User: The target is an AMP-binding enzyme from Streptomyces, possibly a single domain of it.

Target sequence: MDGAVEFLGRVDDQVKIRGFRIEPGEIETVAAAHPDLSRVVVVAREDDGVRRLVAYGAPRPGTAADPVALRAWLAERLPGHLVPAAVVLLGALPVTANGKLDRDRLPAPDFGAAAGGREPVGERETAVCAAMAQVLALPRIGADDDFFALGGDSIVTVRLAGLLRAGGWEAAPREVFRHRTAAGVAAGLRRRDASDGG

Starting minibinder: DKNIKTFKKEFEENGEKYKVKYELDKKTMKLKVRMKRPGDESQIYEYEYDLKNIDFDGFNLNDDKDLEEIIEAMQDEIMFRIKRLNQ

Predicted structure:
């Protein structure tokens, strides 16, 4: 047993996200079955210090592809941690002079538009959505959006719980993993001052 | 190794036992996470976090209870990812 296994898992075709080896080709294979896409590539991007999977797709001519619907379609067919945080549609995928994907020319996704979920209702959902958006460096998070599909991981989850605690809430990272959404976390969220043991 | 704080966790998924080792270097605040896959002793899953550059508002990294809670969150993430890969 040695450390060579992890480095072998990072050879060419694989990315490491939050301590797990992920092969974007596995996601691309599922996405290629979508009737409205002619081509799809999946990459790991680091935007504002957060690594996320992003799918870039070229729609078939004459189709009206919708990135939100495409992401939902993938979410039905992929394990949650493999679901790209965003789907970006391009008229053509950028290529180098050699015809290979030009990763440096892939546009940054608009995570706010891709995460266009339900607006939070009430103090608790509002607080959790705001904290989630802050730790993910996104302009907004919908109350039913999957925090981990949008780039959450264990460290970001601890930061989220810390922000909620600083705001006066009883928050534990484990509840975020259990519930995954702001709505779920908010349902059990309690004020620290409401605790008699406080 | 007086500066190294170690946490060992394990879990079971699909009849297989996974062992995960967390080593925090208190000088550098780097946390190494290492897991061996059952049935293939040559495969080691390994990652390193630089906790010094992370704002943990509401947590004190010098408090063992807070550290344990952070480790549990990492363990929960690993368990979730392994469960999803086995589906």

All structures and binding changes here are computational predictions, not observations.

Rate L51Y with F59Y as a modification to the binder's binding.

Advisor: Harmful, the prediction suggests. In the starting design, our baseline, the binder's Leu51 only grazes the target's Ile155, while its loop residue Phe59 rests against the target's Val158, Ala161, Gly162, Arg165 and Pro173. That largely nonpolar patch may not suit tyrosine's hydroxyl, but the variant has no reliable pose to show it.

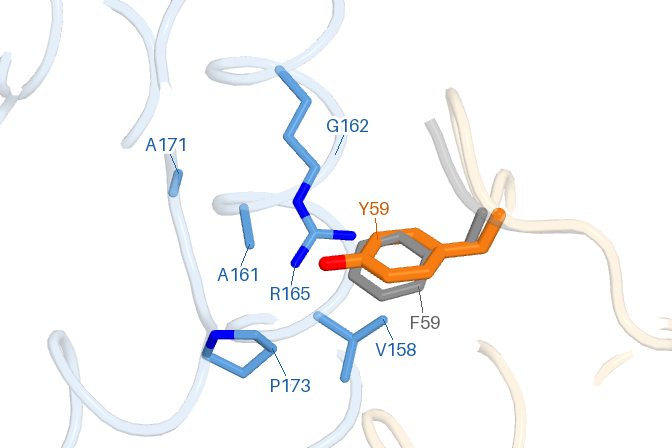
F59Y, laid onto the earlier pose, near the target's Val158, Arg165 and Pro173, with the old side chain gray, the new one orange and target residues blue. Only one of the repeated predictions is pictured each time, with dashes for its possible hydrogen bonds; the discussion ignores those that don't recur across predictions.

User: Is the F59L, E69D, L85M variant a weaker or stronger partner for the target?

Advisor: Much weaker, as modelled. Besides losing the Phe59 ring, the binder shortens Glu69, which forms a salt bridge with the target's Arg165; aspartate may not reach. The binder's Leu85 has no consistent contact to lose. With the new pose uncertain, the cause is too.

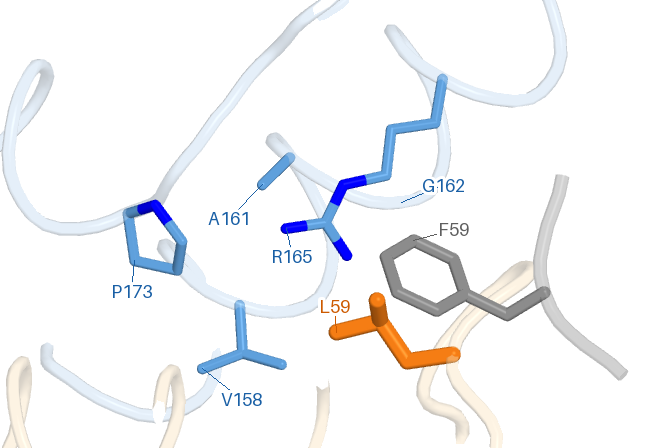
F59L beside the target's Val158, Arg165 and Pro173.

User: Do F59Y, E72V and D76E leave binding intact?

Advisor: No, they are predicted to impair it. In the baseline, the binder's Asp76 pairs with the target's Arg174 and lies against Phe177, while binder Glu72 just brushes that arginine. D76E keeps the charge but lengthens the side chain, and E72V removes a charge. No dependable pose emerges to sort these effects from F59Y's.

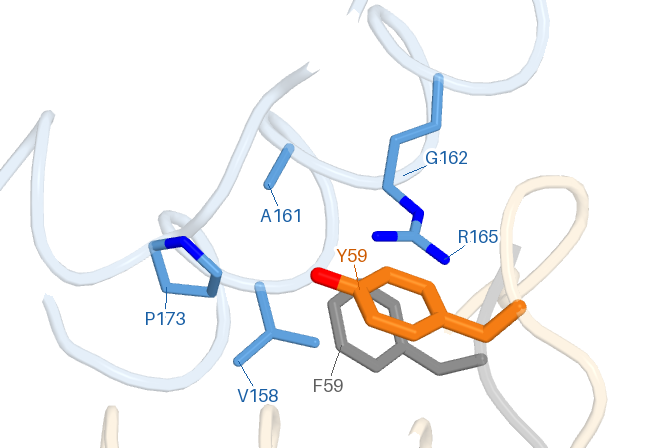
F59Y near the target's Ala161, Gly162 and Pro173.

User: With E77D and I82P, is binding tightened or loosened?

Advisor: Loosened, by the look of the prediction. The binder's Glu77 hydrogen-bonds to both the side chain and backbone of the target's Ser154, and aspartate has less reach. Binder Ile82 makes no lasting contact, but proline could disrupt its helix. Either may matter, as the variant cannot be placed with confidence.

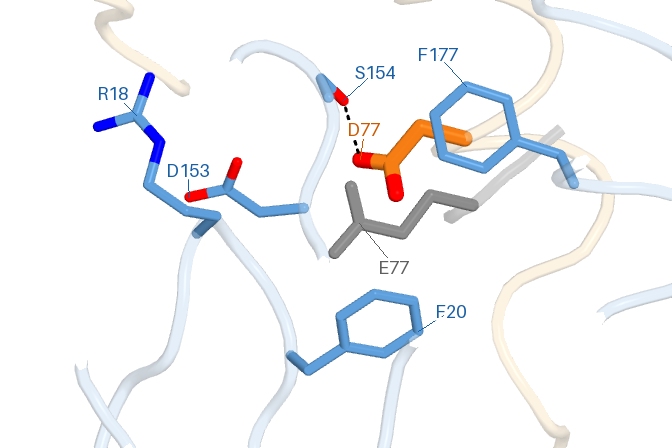
E77D among the target's Asp153, Ser154 and Phe177.

User: Do E46Y and F80E strengthen binding?

Advisor: Yes, predicted binding strengthens. The binder's strand residue Glu46 sits near a like charge, the target's Glu6; tyrosine removes that charge without making a steady contact. On the binder's helix, Phe80 merely leans on the target's Arg180, whereas Glu80 forms a salt bridge with it. The pose shifts, and better charge matching at either site could explain the gain. This becomes the baseline.

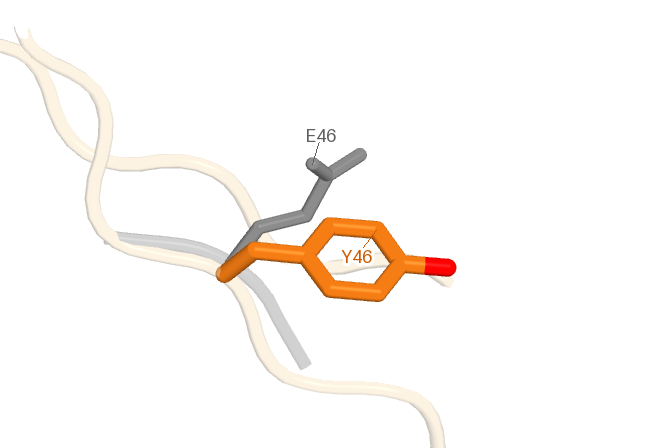
E46Y, with the old binder laid onto the new pose and no target residue close enough to draw.

User: Do I54L and F59I reduce how well the binder holds on?

Advisor: Yes, the computed hold is greatly reduced. The binder's Leu54 meets the target's Ile155 as isoleucine does, but Ile59 only skims target Val158, leaving the rest of the phenylalanine's patch. As the binder moves, its Asp55 loses a backbone hydrogen bond to target Arg159 and its Phe56 leaves Val158. New packing elsewhere apparently cannot compensate for the loosened loop.

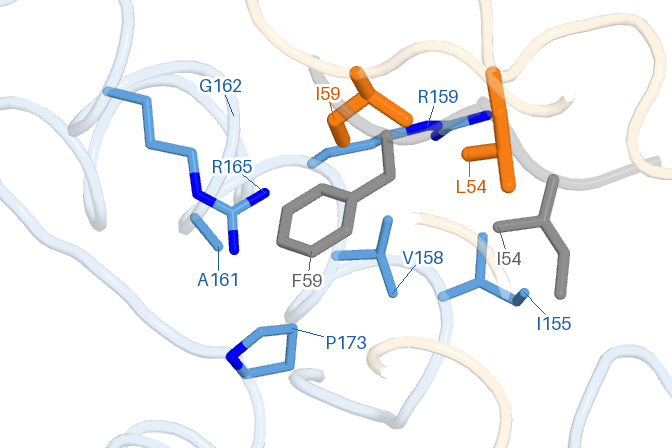
F59I and I54L beside the target's Ile155, Val158 and Arg159.

User: How do Y49K, D50N and R81Y rate?

Advisor: Most likely harmful, on the prediction. The binder's Tyr49 covers the target's Ile155, whereas lysine drifts off and scarcely reaches target Asp13. Binder position 50 has no stable contact either way, and position 81 trades the target's Pro79 for Phe20 in a shifted pose. Uncovering a hydrophobic side chain is a plausible cost, though no mutation is tested alone.

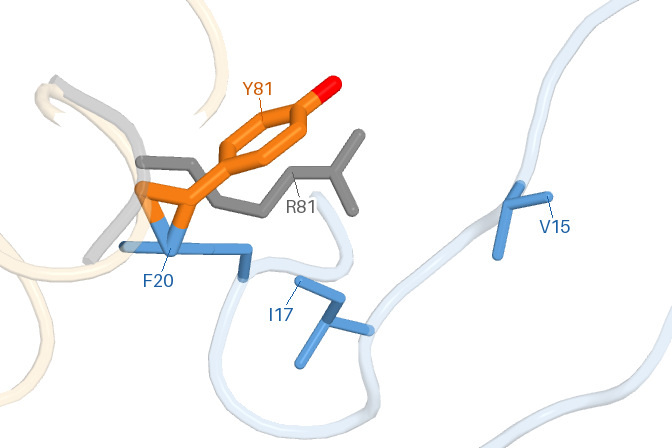
R81Y near the target's Val15, Ile17 and Phe20, with the old binder laid onto the new pose.

User: Is the F59Y, E69D variant a weaker or stronger partner?

Advisor: Far weaker, it appears from the model. The binder's Tyr59 keeps the phenylalanine's contacts, but its Asp69 loses the salt bridge to the target's Arg165. Binder Glu72 gains one with target Arg174 as the pose shifts, evidently not enough. The shortened acid is the more visible fault, although burying the tyrosine hydroxyl could also cost something.

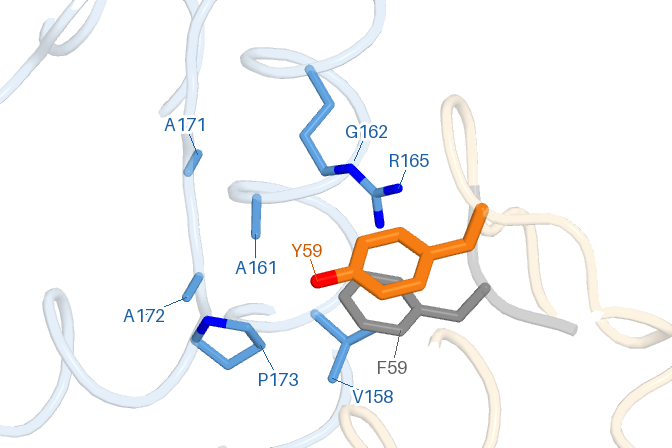
F59Y against the target's Val158, Arg165, Ala172 and Pro173.

User: Does binding stay intact with D76L and R81Y?

Advisor: Yes, and it is predicted to improve. The binder's Leu76 gives up aspartate's salt bridge but packs against the target's Arg174 and Phe177, nonpolar contact suiting both the arginine's stem and the ring. Binder Tyr81 spans target Leu78 and Pro79. In the new pose, the binder's Tyr45 and Tyr47 also reach Pro79, and Tyr47 hydrogen-bonds to target Glu26. R81Y was in a weaker design earlier, so context seems to matter. This is the new baseline.

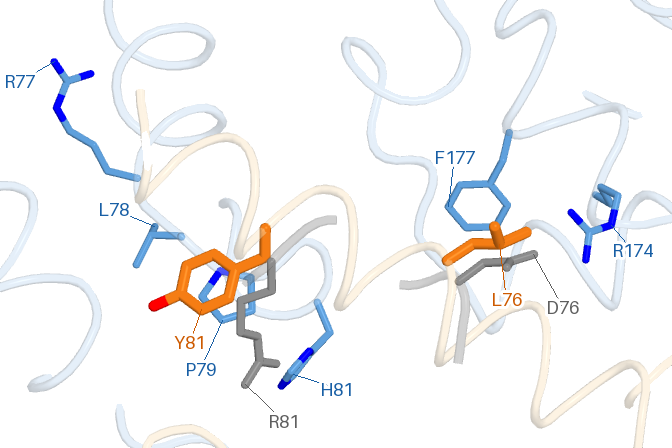
R81Y and D76L with the target's Leu78, Pro79, Arg174 and Phe177.

User: Do F59H, E72S and L76I tighten or loosen binding?

Advisor: Seemingly neither, as computed. The binder's Ile76 preserves leucine's packing, yet its His59 retains only the target's Val158, and its Ser72 drops the salt bridge to target Arg174. The contacts don't explain why those losses cost so little. The baseline stays.

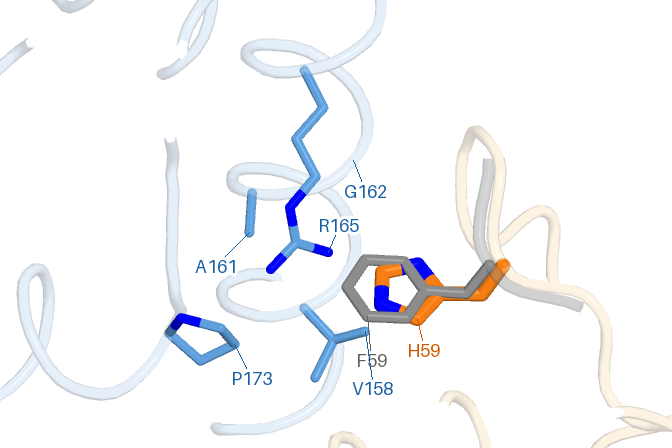
F59H beside the target's Val158, Gly162 and Arg165.

User: Is binding strengthened by D50Q and E77H?

Advisor: No, it is expected to weaken. The binder's His77 still lies against the target's Ser154 and Phe177, but without glutamate's hydrogen bonds to the serine. Binder position 50 loses a backbone hydrogen bond to target Gly19, and the shift breaks the contacts of binder Tyr45 and Tyr47 around target Pro79. Lost polar anchoring may be responsible.

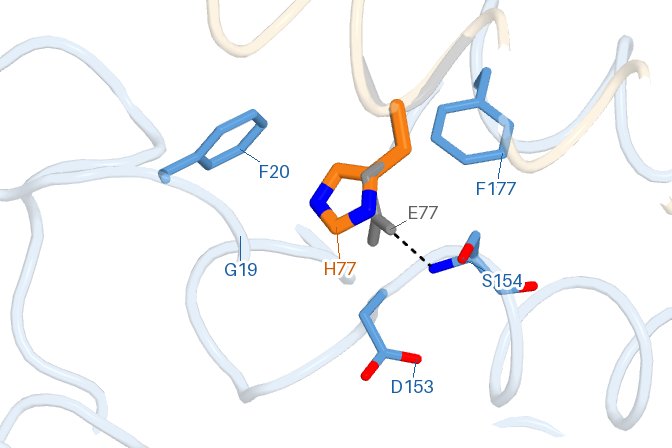
E77H near the target's Phe20, Ser154 and Phe177, with the old binder laid onto the new pose.

User: Do M74L and R84I reduce the binder's hold?

Advisor: No, the predicted hold is about the same. Either side chain at binder position 74 only grazes the target's Ser154 and Ile155. The binder's Arg84 hydrogen-bonds to the backbone of target Ala75, Glu76 and Leu78; isoleucine cannot, and settles on target His81. The binder moves, gaining packing on target Lys16, Arg18 and Phe20 that perhaps offsets the losses. Neither mutation is kept.

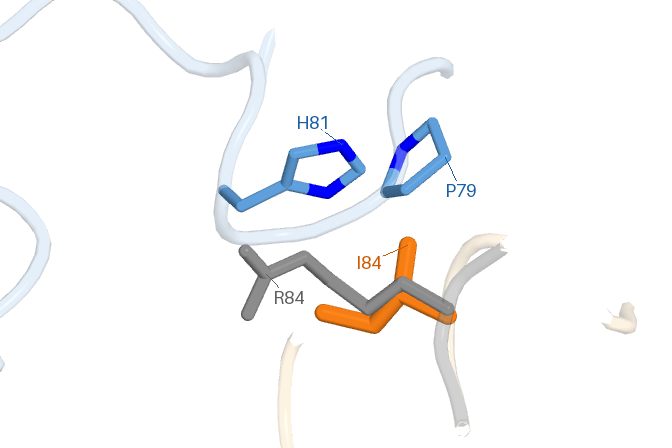
R84I by the target's Pro79 and His81, with the old binder laid onto the new pose.

User: Rate F56L, D57Y and E77D together.

Advisor: Most likely neutral, by the prediction. The binder's Leu56 loses phenylalanine's contact with the target's Ile155 and Val158, while its Tyr57 gains packing on target Arg159 and Leu163, possibly a fair exchange. Binder Asp77 keeps the hydrogen bond to the backbone of target Ser154, so the shorter acid is tolerable in this shifted pose. The baseline is unchanged.

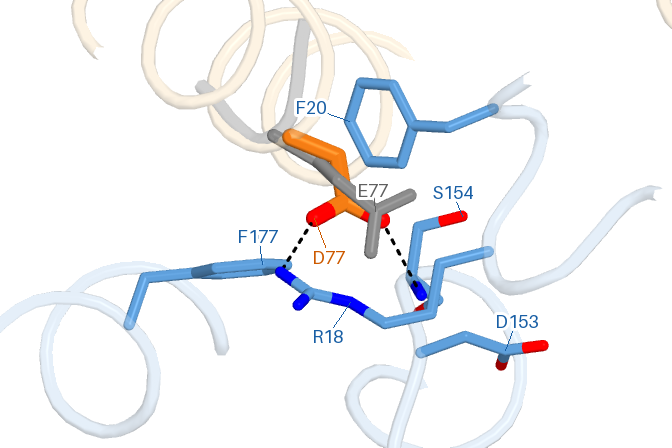
E77D near the target's Asp153, Ser154 and Phe177, with the old binder laid onto the new pose.

User: Is the K36R, N53G, R84Y variant weaker or stronger?

Advisor: Stronger, it appears from the computation. Binder positions 36 and 53 make no steady contact before or after. The binder's Tyr84 exchanges arginine's backbone hydrogen bonds for one to the target's Glu26 and packs on target Leu82, putting both hydroxyl and ring to use. Binder Tyr45 moves from target Pro79 to the Arg18 to Phe20 stretch, hydrogen-bonding to its backbone. R84Y is the likeliest contributor, though not isolated, and all three mutations enter the baseline.

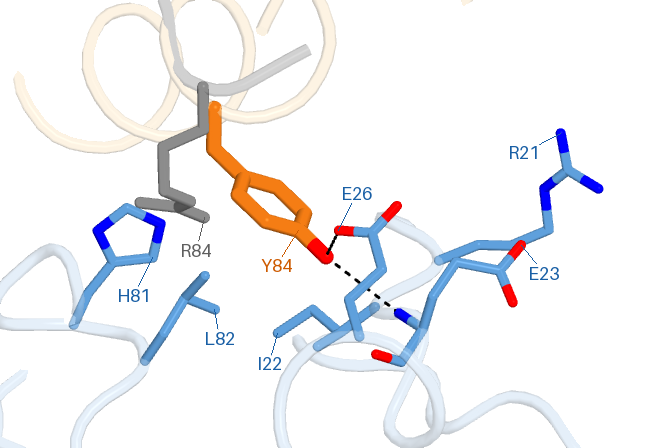
R84Y among the target's Glu26, His81 and Leu82, with the old binder laid onto the new pose.

User: Do D57E, M74Y and E77Y leave binding intact?

Advisor: No, modelled binding is impaired. The binder's Glu57 remains peripheral and its Tyr74 leans on the target's Ser154. Binder Tyr77 touches more of the target and hydrogen-bonds to Arg18, but forfeits the hydrogen bonds to Ser154. The added bulk may displace the binder, whose Tyr49 and Phe56 both leave target Ile155.

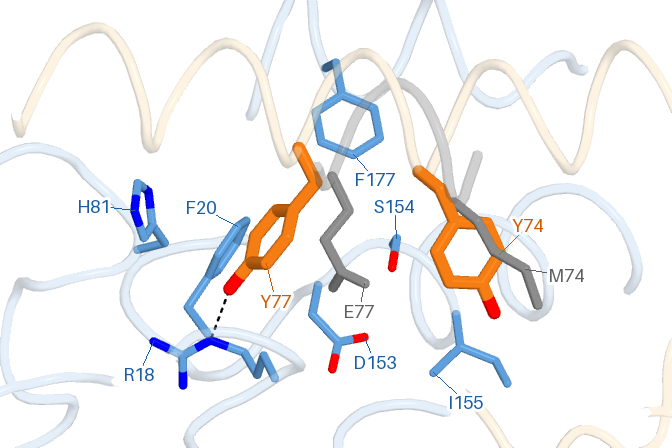
E77Y and M74Y near the target's Arg18, Phe20, Ser154 and Phe177.

User: With Y49K and I54L, is binding tightened or loosened?

Advisor: Loosened, going by the prediction. The binder's Lys49 forms a salt bridge with the target's Asp2, and both it and binder Leu54 touch target Ile155. However, tyrosine's packing on target Arg18 is gone, and the shift costs binder Tyr45 its backbone hydrogen bond there. A flexible lysine seems a poor substitute for the ring, though I54L also appeared in a weaker design before.

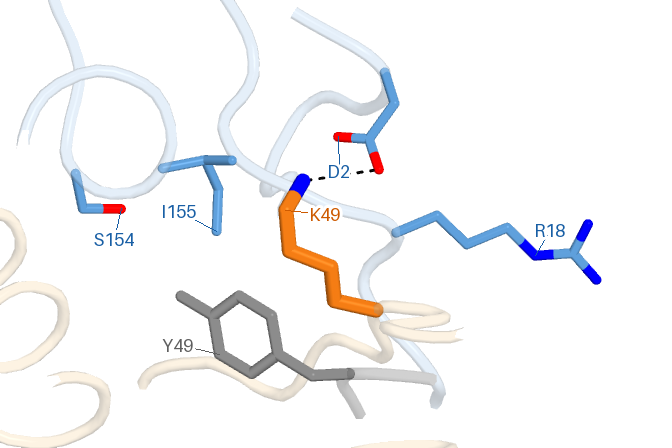
Y49K with the target's Asp2, Arg18 and Ile155.

User: Do D57A and F59I strengthen binding?

Advisor: No, predicted binding stays about the same. The binder's Ile59 only brushes the target's Val158 and Arg165, while its small, nonpolar Ala57 settles against target Gly162 and Leu163, perhaps compensating. The earlier large drop with F59I therefore seems to depend on context. The baseline stands.

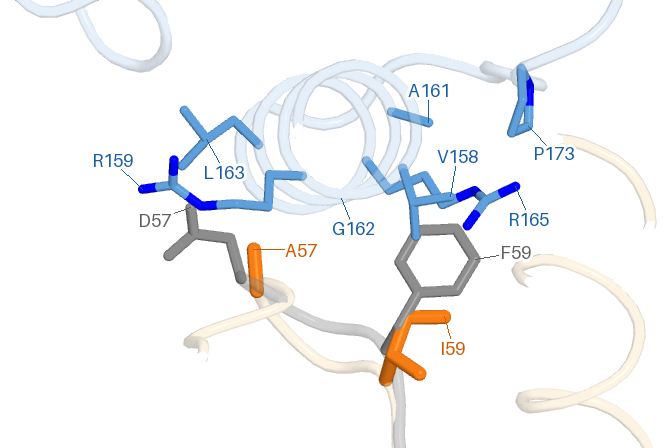
F59I and D57A by the target's Val158, Gly162, Leu163 and Arg165.

User: Which design is best overall, and what does this target want?

Advisor: The best carries K36R, E46Y, N53G, D76L, F80E, R81Y and R84Y. It has a confidently modelled interface and is predicted to bind far better than the start.

Final sequence: DKNIKTFKKEFEENGEKYKVKYELDKKTMKLKVRMRRPGDESQIYYYEYDLKGIDFDGFNLNDDKDLEEIIEAMQLEIMEYIKYLNQ

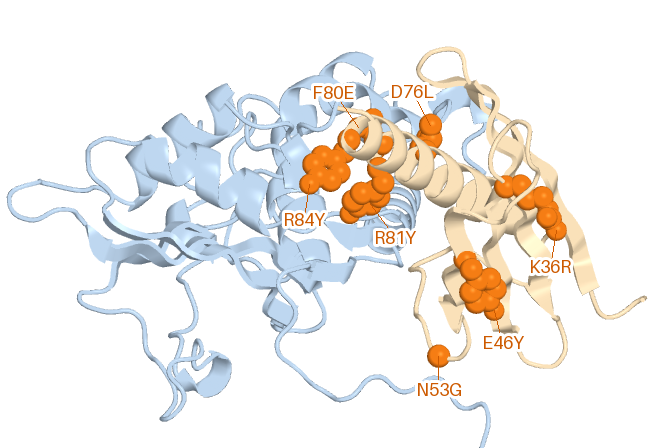
The final complex, with the target pale blue, the binder pale orange and side chains that differ from the start as orange spheres.

The predictions favor aromatic cover around the target's Ile17 to Ile22, supplied by the binder's Tyr45, Tyr47, Tyr49 and Tyr81, with binder Tyr84 reaching target Glu26 and Leu82. The target's Ile155 to Pro173 surface suits nonpolar packing from binder Phe56, Phe59 and Ile70. Position 59 sometimes tolerates replacement, but no design changing it improves.

On the binder's helix, they favor glutamate at 69, long enough for target Arg165, an acid at 77 to hydrogen-bond with target Ser154, and an aliphatic side chain at 76 against target Arg174 and Phe177.

They disfavor designs with binder Lys49, Leu54, Tyr59, Asp69 or a ring at 77, and suggest keeping acids away from the target's Glu6. Because every mutation comes with others, these preferences remain inferences.